# A minibinder against a plasmid stabilization protein

Let's begin with an arginine. It sat in a loop of our target, a plasmid stabilization system protein from Methylobacteriaceae, as the lone charge in a run of valines, prolines and a leucine. Our 87-residue minibinder met it with an N-terminal loop and both of its helices. All the structures here were modeled, so take every effect on binding as a prediction rather than a measurement.

The target: MKLEISRRAARRLHEIADYIHRENPSAALHVQRTIRAAFALLATYPDAGRVVRPKLRRFVVPRLPYLIYYTVDETIDAVIIVTIRHAAQRRQN

The starting binder, our initial lead: LRDYAGAYDEFDSKKDIIKFFENAYKEAQEYLAESIQSLKDYKAEVKRKGLDPNSKKTQSTLRKKKGAIFAFKQAMKQMLETLRALQ

Backbone model:
């Protein structure tokens, strides 16, 4: 399937990378690469994430405490990355 | 874990990290079981309805279902490796 990254998901990825980069630039790069690899995996295997509500799926990034929320739009043959959340962060963000 | 330093900083303790991955692993086990059953059910449907097993649609569906099973197995393996490194 095609991979579409929403503005919110792209912003979240930059925020994550910037936060880590302040203390460890090498770790920030590895985290960013790992999350992007998870996006590619979801485009290849759209059913890899658990359905958490109608038309919304959640995928736990292996080795990282990040949750990828995404939709599958079969009408345009696309996986749409909606957002990325850290498992420890409060919902109010 | 060393390559991901900083990604775990938002947790209050190592115990909370372990709990997160234990819950993630259990969730992956449940979904893996559902994915295996989904593949079995689809294979039975193909046989019961006399669908062409070699059609593009049938093969594409089989490939997606088998791929999901592989992806969950790999994710579970990586979660176990992470849990082992934390303990």
């Amino acid at each position: 399937m095609k991979l579409e990254i929403s503005r919110r998901a792209a912003r979240r990825l930059h925020e994550i990378a910037d936060y880590i980069h302040r203390e460890n630039p090498s770790a920030a790069l590895h985290v960013q690469r790992t999350i992007r690899a998870a996006f590619a995996l979801l485009a290849t295997y759209p059913d890899a994430g658990r359905v958490v509500r109608p038309k919304l799926r959640r995928f736990v990034v292996p080795r990282l405490p990040y949750l990828i929320y995404y939709t599958v739009d079969e009408t345009i043959d696309a996986v749409i990355i909606v957002t990325i959340r850290h498992a420890a962060q409060r919902r109010q963000n | 874990l060393r390559d991901y330093a900083g990604a775990y900083d938002e947790f209050d303790s190592k115990k909370d990290i372990i709990k997160f991955f234990e819950n993630a692993y259990k969730e992956a086990q449940e979904y893996l079981a559902e994915s295996i059953q989904s593949l079995k059910d689809y294979k039975a449907e193909v046989k019961r309805k006399g669908l062409d097993p070699n059609s593009k649609k049938t093969q594409s569906t089989l490939r997606k279902k088998k791929g999901a099973i592989f992806a969950f197995k790999q994710a579970m393996k990586q979660m176990l490796e992470t849990l082992r490194a934390l303990q």

That arginine was target R63. To one side lay target Y19, H30 and H86, facing the binder's loop, and to the other lay Y45 through R50, facing its helices.

## The helix faces and the N-terminal loop

We start with A71->S, for which predicted affinity worsened. In the binder's second helix, A71 had only grazed target Y45 and A48. The serine variant could not be placed reliably, so I can only suggest that a hydroxyl suited those neighbors less than a methyl.

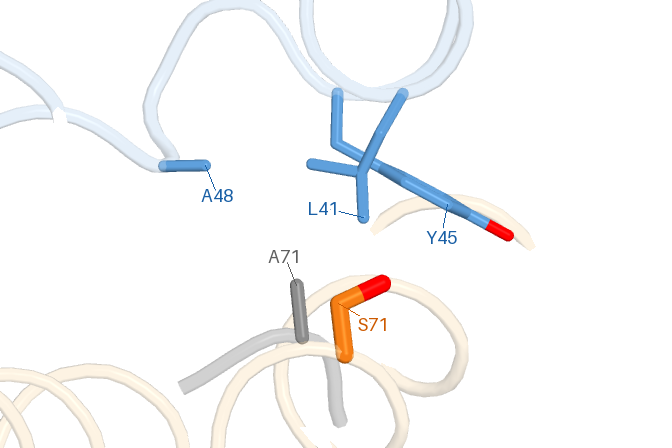
A71->S, with the old side chain in gray, the new one in orange, and target L41, Y45 and A48 in blue. Dashes in these pictures mark polar contacts in a single prediction; a bond that most other predictions lack is treated as absent in the text.

The D3->P variant seemed, in the model, to bind more strongly than the current lead, and it took over. Both residues at this loop position rested against target H30, while binder Y4 lost its hydrogen bond to target T34. Proline may have more than repaid that loss by stiffening the loop.

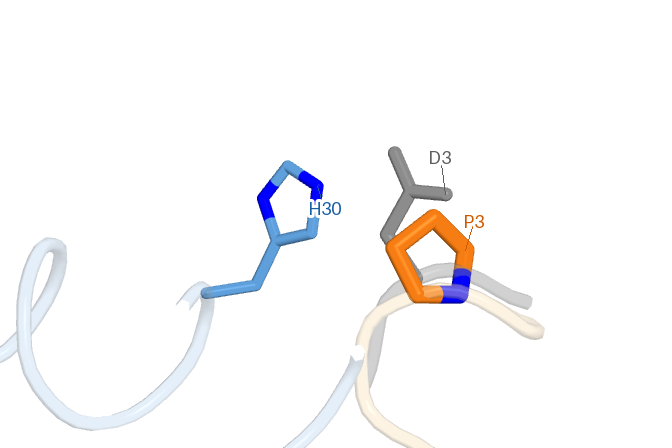
D3->P beside target H30.

The binder bearing F21->M was predicted to stick far worse than the current lead. From the first helix, F21 had pressed against target R63 and L64. Methionine gave no trustworthy pose, perhaps because a flexible chain could not replace a flat, rigid ring.

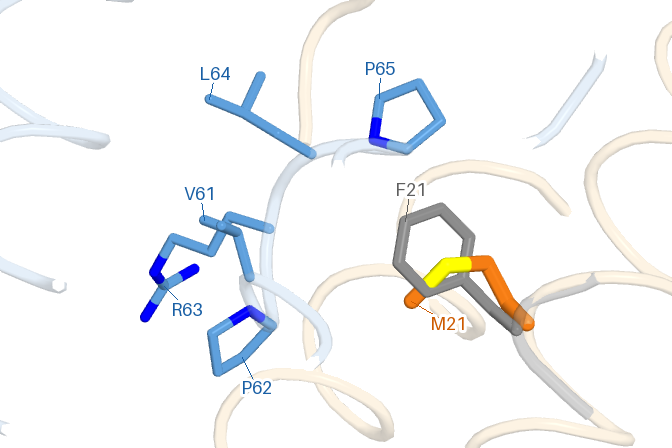
F21->M, laid onto the earlier design's pose, with target V61 through P65.

For G67->V, the predicted outcome was a large loss of affinity. In the second helix, G67 had just brushed target Y45. Valine may have crowded that spot, but the variant's placement was too uncertain to tell.

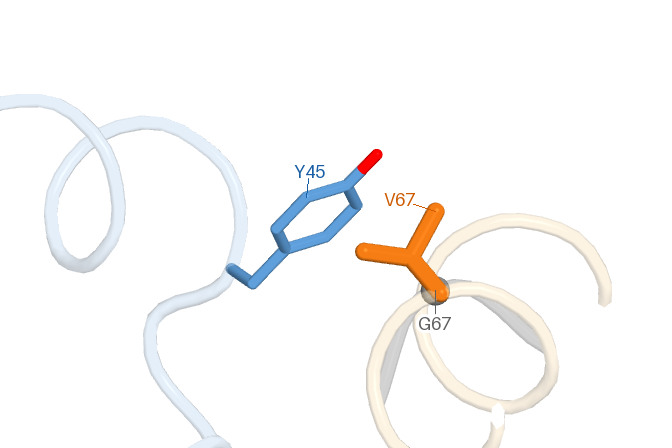
G67->V, laid onto the earlier design's pose, near target Y45.

With F11->M, computed affinity fell. This loop phenylalanine had lain against target P65, H86 and A88, and the variant found no dependable binding position. Aromatic rings stack well on proline and histidine, which may be what methionine lacked.

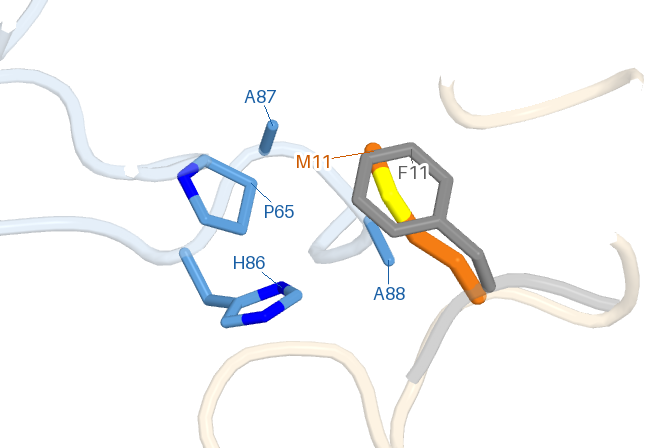
F11->M among target P65, H86, A87 and A88.

It appeared from the prediction that the A68->I variant bound far less strongly than the current lead. A68, in the second helix, had made glancing contact with target Y45 and D47. No convincing pose emerged for isoleucine, whose branched bulk possibly held the helix away.

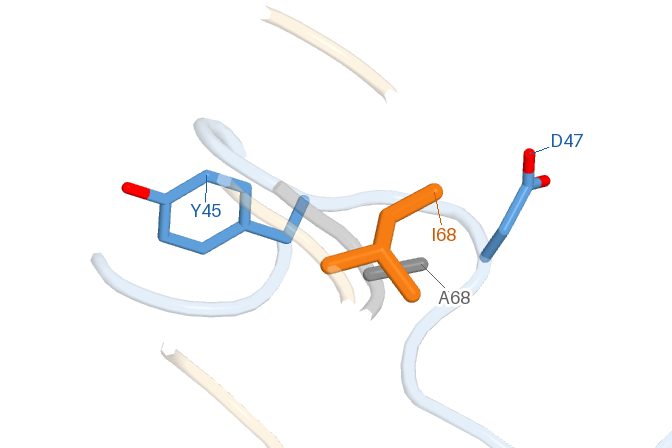
A68->I near target Y45 and D47.

The binder carrying E10->G was expected to hold on far better, and it became the current lead. In the loop, E10 had touched target H86 and Q89 and hydrogen-bonded to the latter, whereas glycine merely skimmed A88. But binder D9 gained a backbone hydrogen bond to target H86, and binder F21 reached target P65. My reading is that glycine's flexibility let the loop settle.

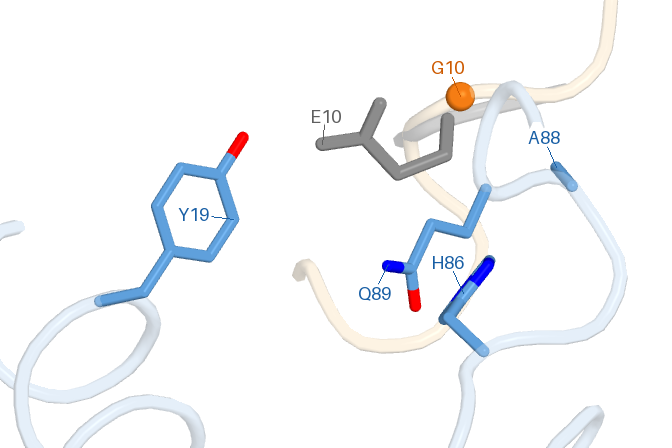
E10->G with target Y19, H86, A88 and Q89.

For Y4->F, the prediction was a loss of affinity. The ring at this loop position kept its contacts with target H30, V31, T34, R63 and L64. The hydrogen bond to T34, present again in the current lead, disappeared, which pointed to a useful role for the hydroxyl.

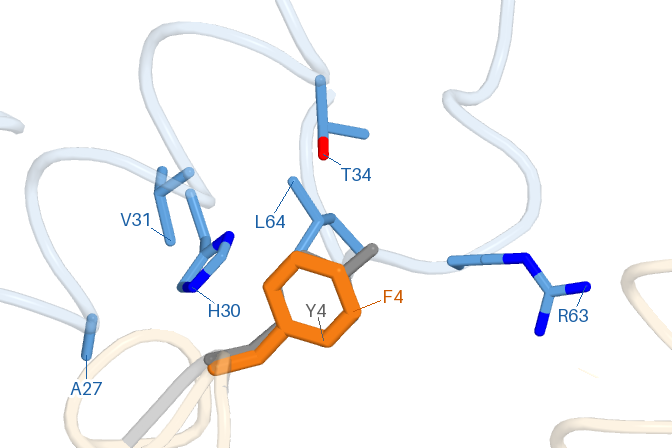
Y4->F among target H30, V31, T34, R63 and L64.

## The helices over the target's central stretch

With F20->L, modeled affinity dropped sharply. F20, in the first helix, had covered target V60, P65, L67 and A87, and leucine no longer reached L67. Other contacts shifted too, with binder F21 trading target P65 for P62. Leucine was probably too small for this hydrophobic patch.

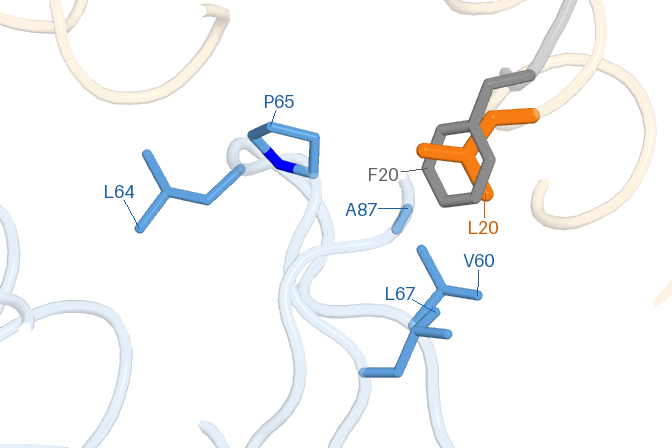
F20->L against target V60, P65, L67 and A87.

Tried on the current lead, G67->V seemed to weaken predicted binding, plainly but less severely than before. This time valine lay against target Y45, while binder F70 lost its contact with that ring. A new salt bridge from binder E30 to target R50 apparently did not compensate.

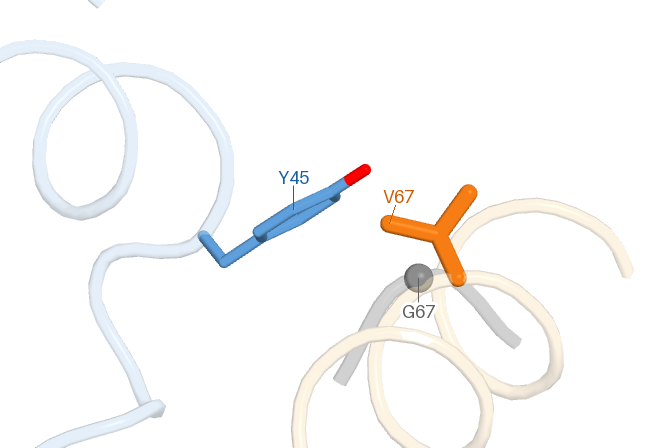
G67->V beside target Y45.

The binder bearing T82->Y was computed to stick far worse than the current lead. Late in the second helix, T82 had hydrogen-bonded to the backbone of target P62. Tyrosine lost that bond and scarcely met R63, and binder Y4 came away from target T34 and R63. Its hydroxyl presumably sat too far out to stand in for threonine's.

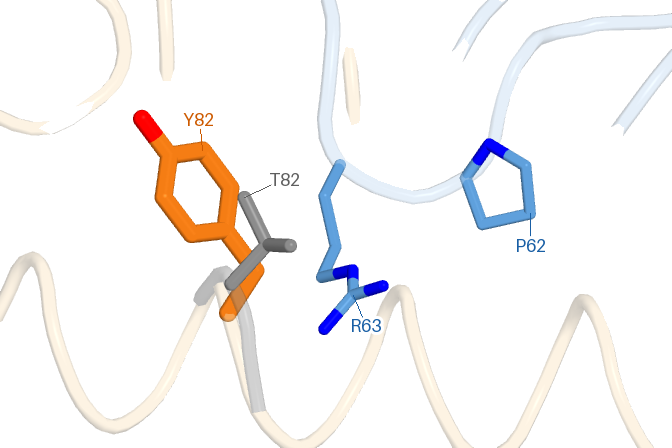
T82->Y near target P62 and R63.

## The loop along the target's helices

For G6->Y, the modeled result was lower affinity. This loop glycine had lightly touched target Y19 and I20, and tyrosine settled against I20, A27 and V31. Meanwhile binder Y4 lost target H30, V31 and T34, suggesting that the two rings competed for one surface.

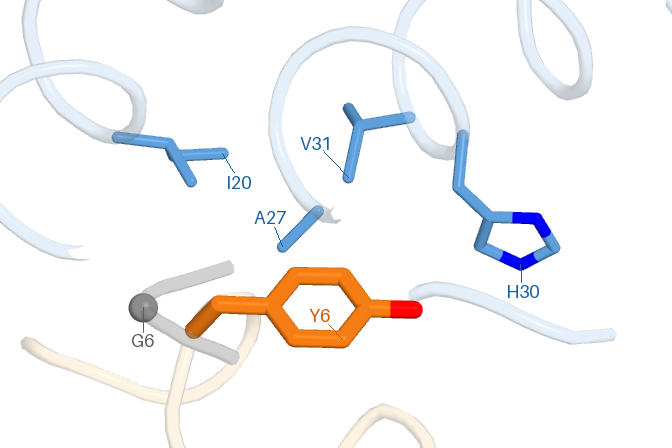
G6->Y with target I20, A27, H30 and V31.

Next came D9->N, and predicted affinity declined. Asparagine kept the loop's packing and hydrogen bond with target Y19 and its backbone bond to H86, and even added a hydrogen bond to E23. The contacts did not explain the decline, though the lost charge may have mattered.

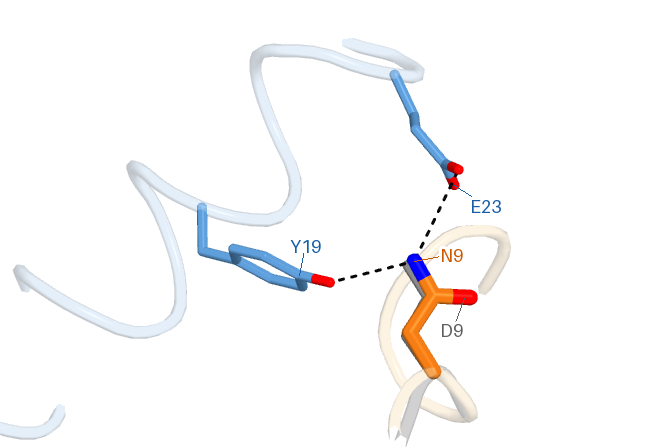
D9->N beside target Y19 and E23.

## Polar contacts across the interface

The Y31->R variant seemed, by prediction, to bind about as strongly as the current lead, and was not kept. In the first helix, Y31 had leaned on target R50. Arginine instead hydrogen-bonded to the backbone of target D47 but came near the positive R57, so attraction and repulsion may have canceled.

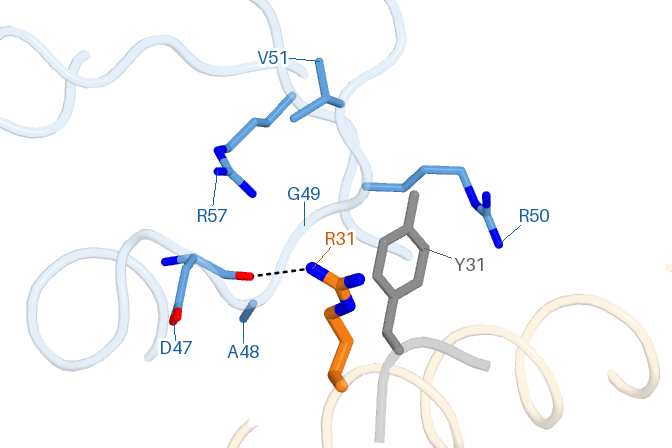
Y31->R with target D47, R50 and R57.

The binder with T82->V was predicted to hold on far worse than the current lead. Valine touched target R63 but could not hydrogen-bond to the P62 backbone, and binder M79 lost contact with that proline. Since valine nearly matches threonine in shape, the missing hydroxyl was the likely cause.

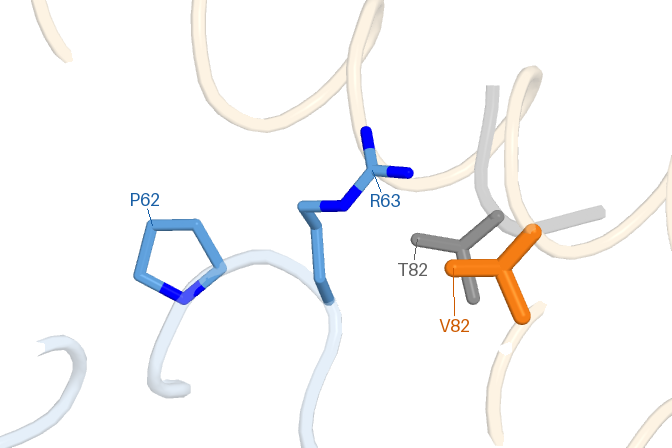
T82->V near target P62 and R63.

For D9->G, the computed outcome was a large loss of affinity. The backbone bond to target H86 survived, but the hold on Y19 vanished, and binder Y4 slipped from target T34 and R63. Taken with the asparagine result, this suggested that both the side chain and its charge contributed.

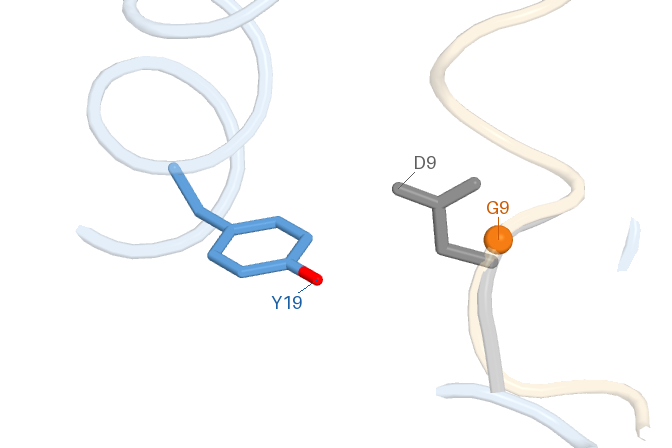
D9->G beside target Y19.

## The helices against target A48, V60 and R63

With F72->T, predicted affinity improved greatly, and this variant became the current lead. In the second helix, F72 had rested on target A48, which threonine hardly reached. However, binder Y31 gained contact with target G49 and a hydrogen bond to the D47 backbone, and target R50 switched its salt bridge from binder E27 to E30. Removing the ring may have let the first helix seat better.

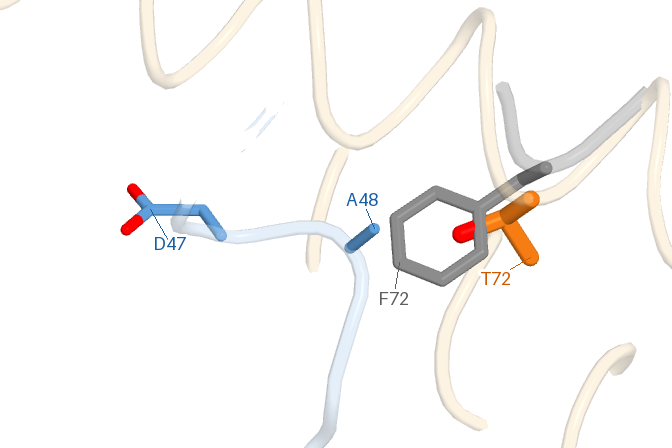
F72->T near target D47 and A48.

On this background, the F20->L variant appeared in the model to bind less strongly than the current lead. Leucine kept target P65 and A87 but lost V60 and L67, and binder F21 again moved from target P65 to P62. The penalty was milder than before, yet still consistent with an underfilled patch.

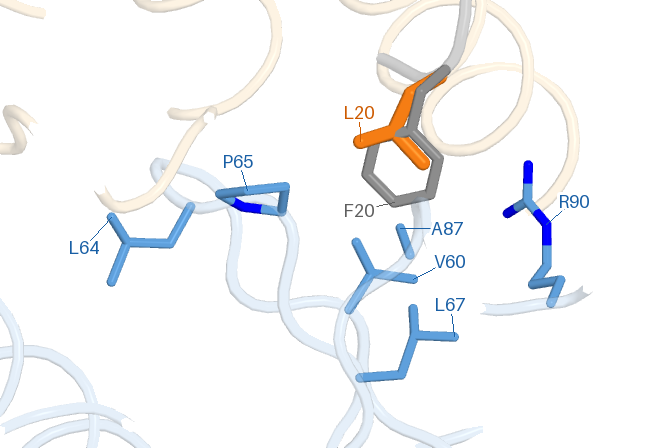
F20->L with target V60, P65, L67 and A87.

The binder bearing Q78->E was expected to stick about as well as the current lead, which stayed in place. Glutamate, in the second helix, kept the contacts with target P62 and R63 and added a salt bridge to R63. Binder E81 already paired with that arginine, so another acid perhaps had little to offer.

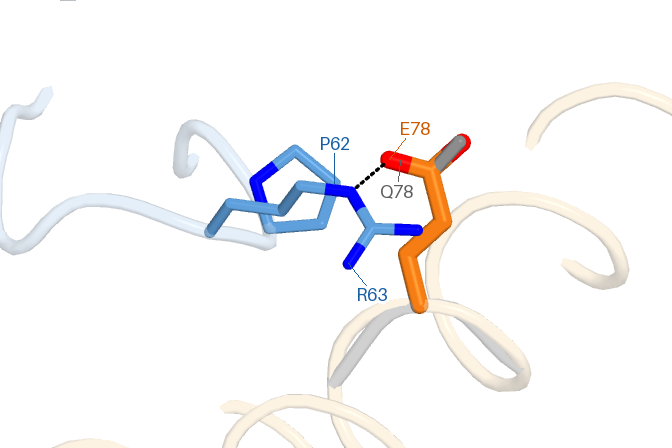
Q78->E beside target P62 and R63.

## The whole interface

The best design overall carried D3->P/E10->G/F72->T. It was predicted to bind far better than the start, with a confidently modeled interface.

Its sequence: LRPYAGAYDGFDSKKDIIKFFENAYKEAQEYLAESIQSLKDYKAEVKRKGLDPNSKKTQSTLRKKKGAIFATKQAMKQMLETLRALQ

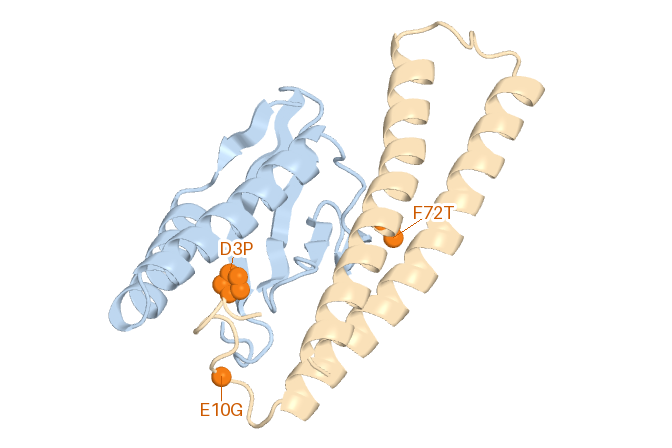
The final complex, with the target in pale blue, the binder in pale orange, and the side chains changed by D3->P/E10->G/F72->T as orange spheres.

So what did this target want? The predictions favored phenylalanines at binder positions 11, 20 and 21, over the largely hydrophobic surface around target P65. They also favored well-placed polar groups on the binder: the Y4 hydroxyl for target T34, the D9 carboxylate for target Y19, and the short reach of T82's hydroxyl for the target P62 backbone. Around those anchors, they preferred proline at binder position 3, glycine at 10 and the smaller threonine at 72, with the last two apparently helping other residues make contact.

The predictions argued against swapping the anchoring rings for methionine or leucine, removing those polar groups, adding bulk at binder positions 6, 67, 68 or 82, or putting serine at 71. New charges at 31 and 78 left predicted affinity about level. Above all, they favored side chains that left the anchors seated, even when a larger residue made more contact of its own.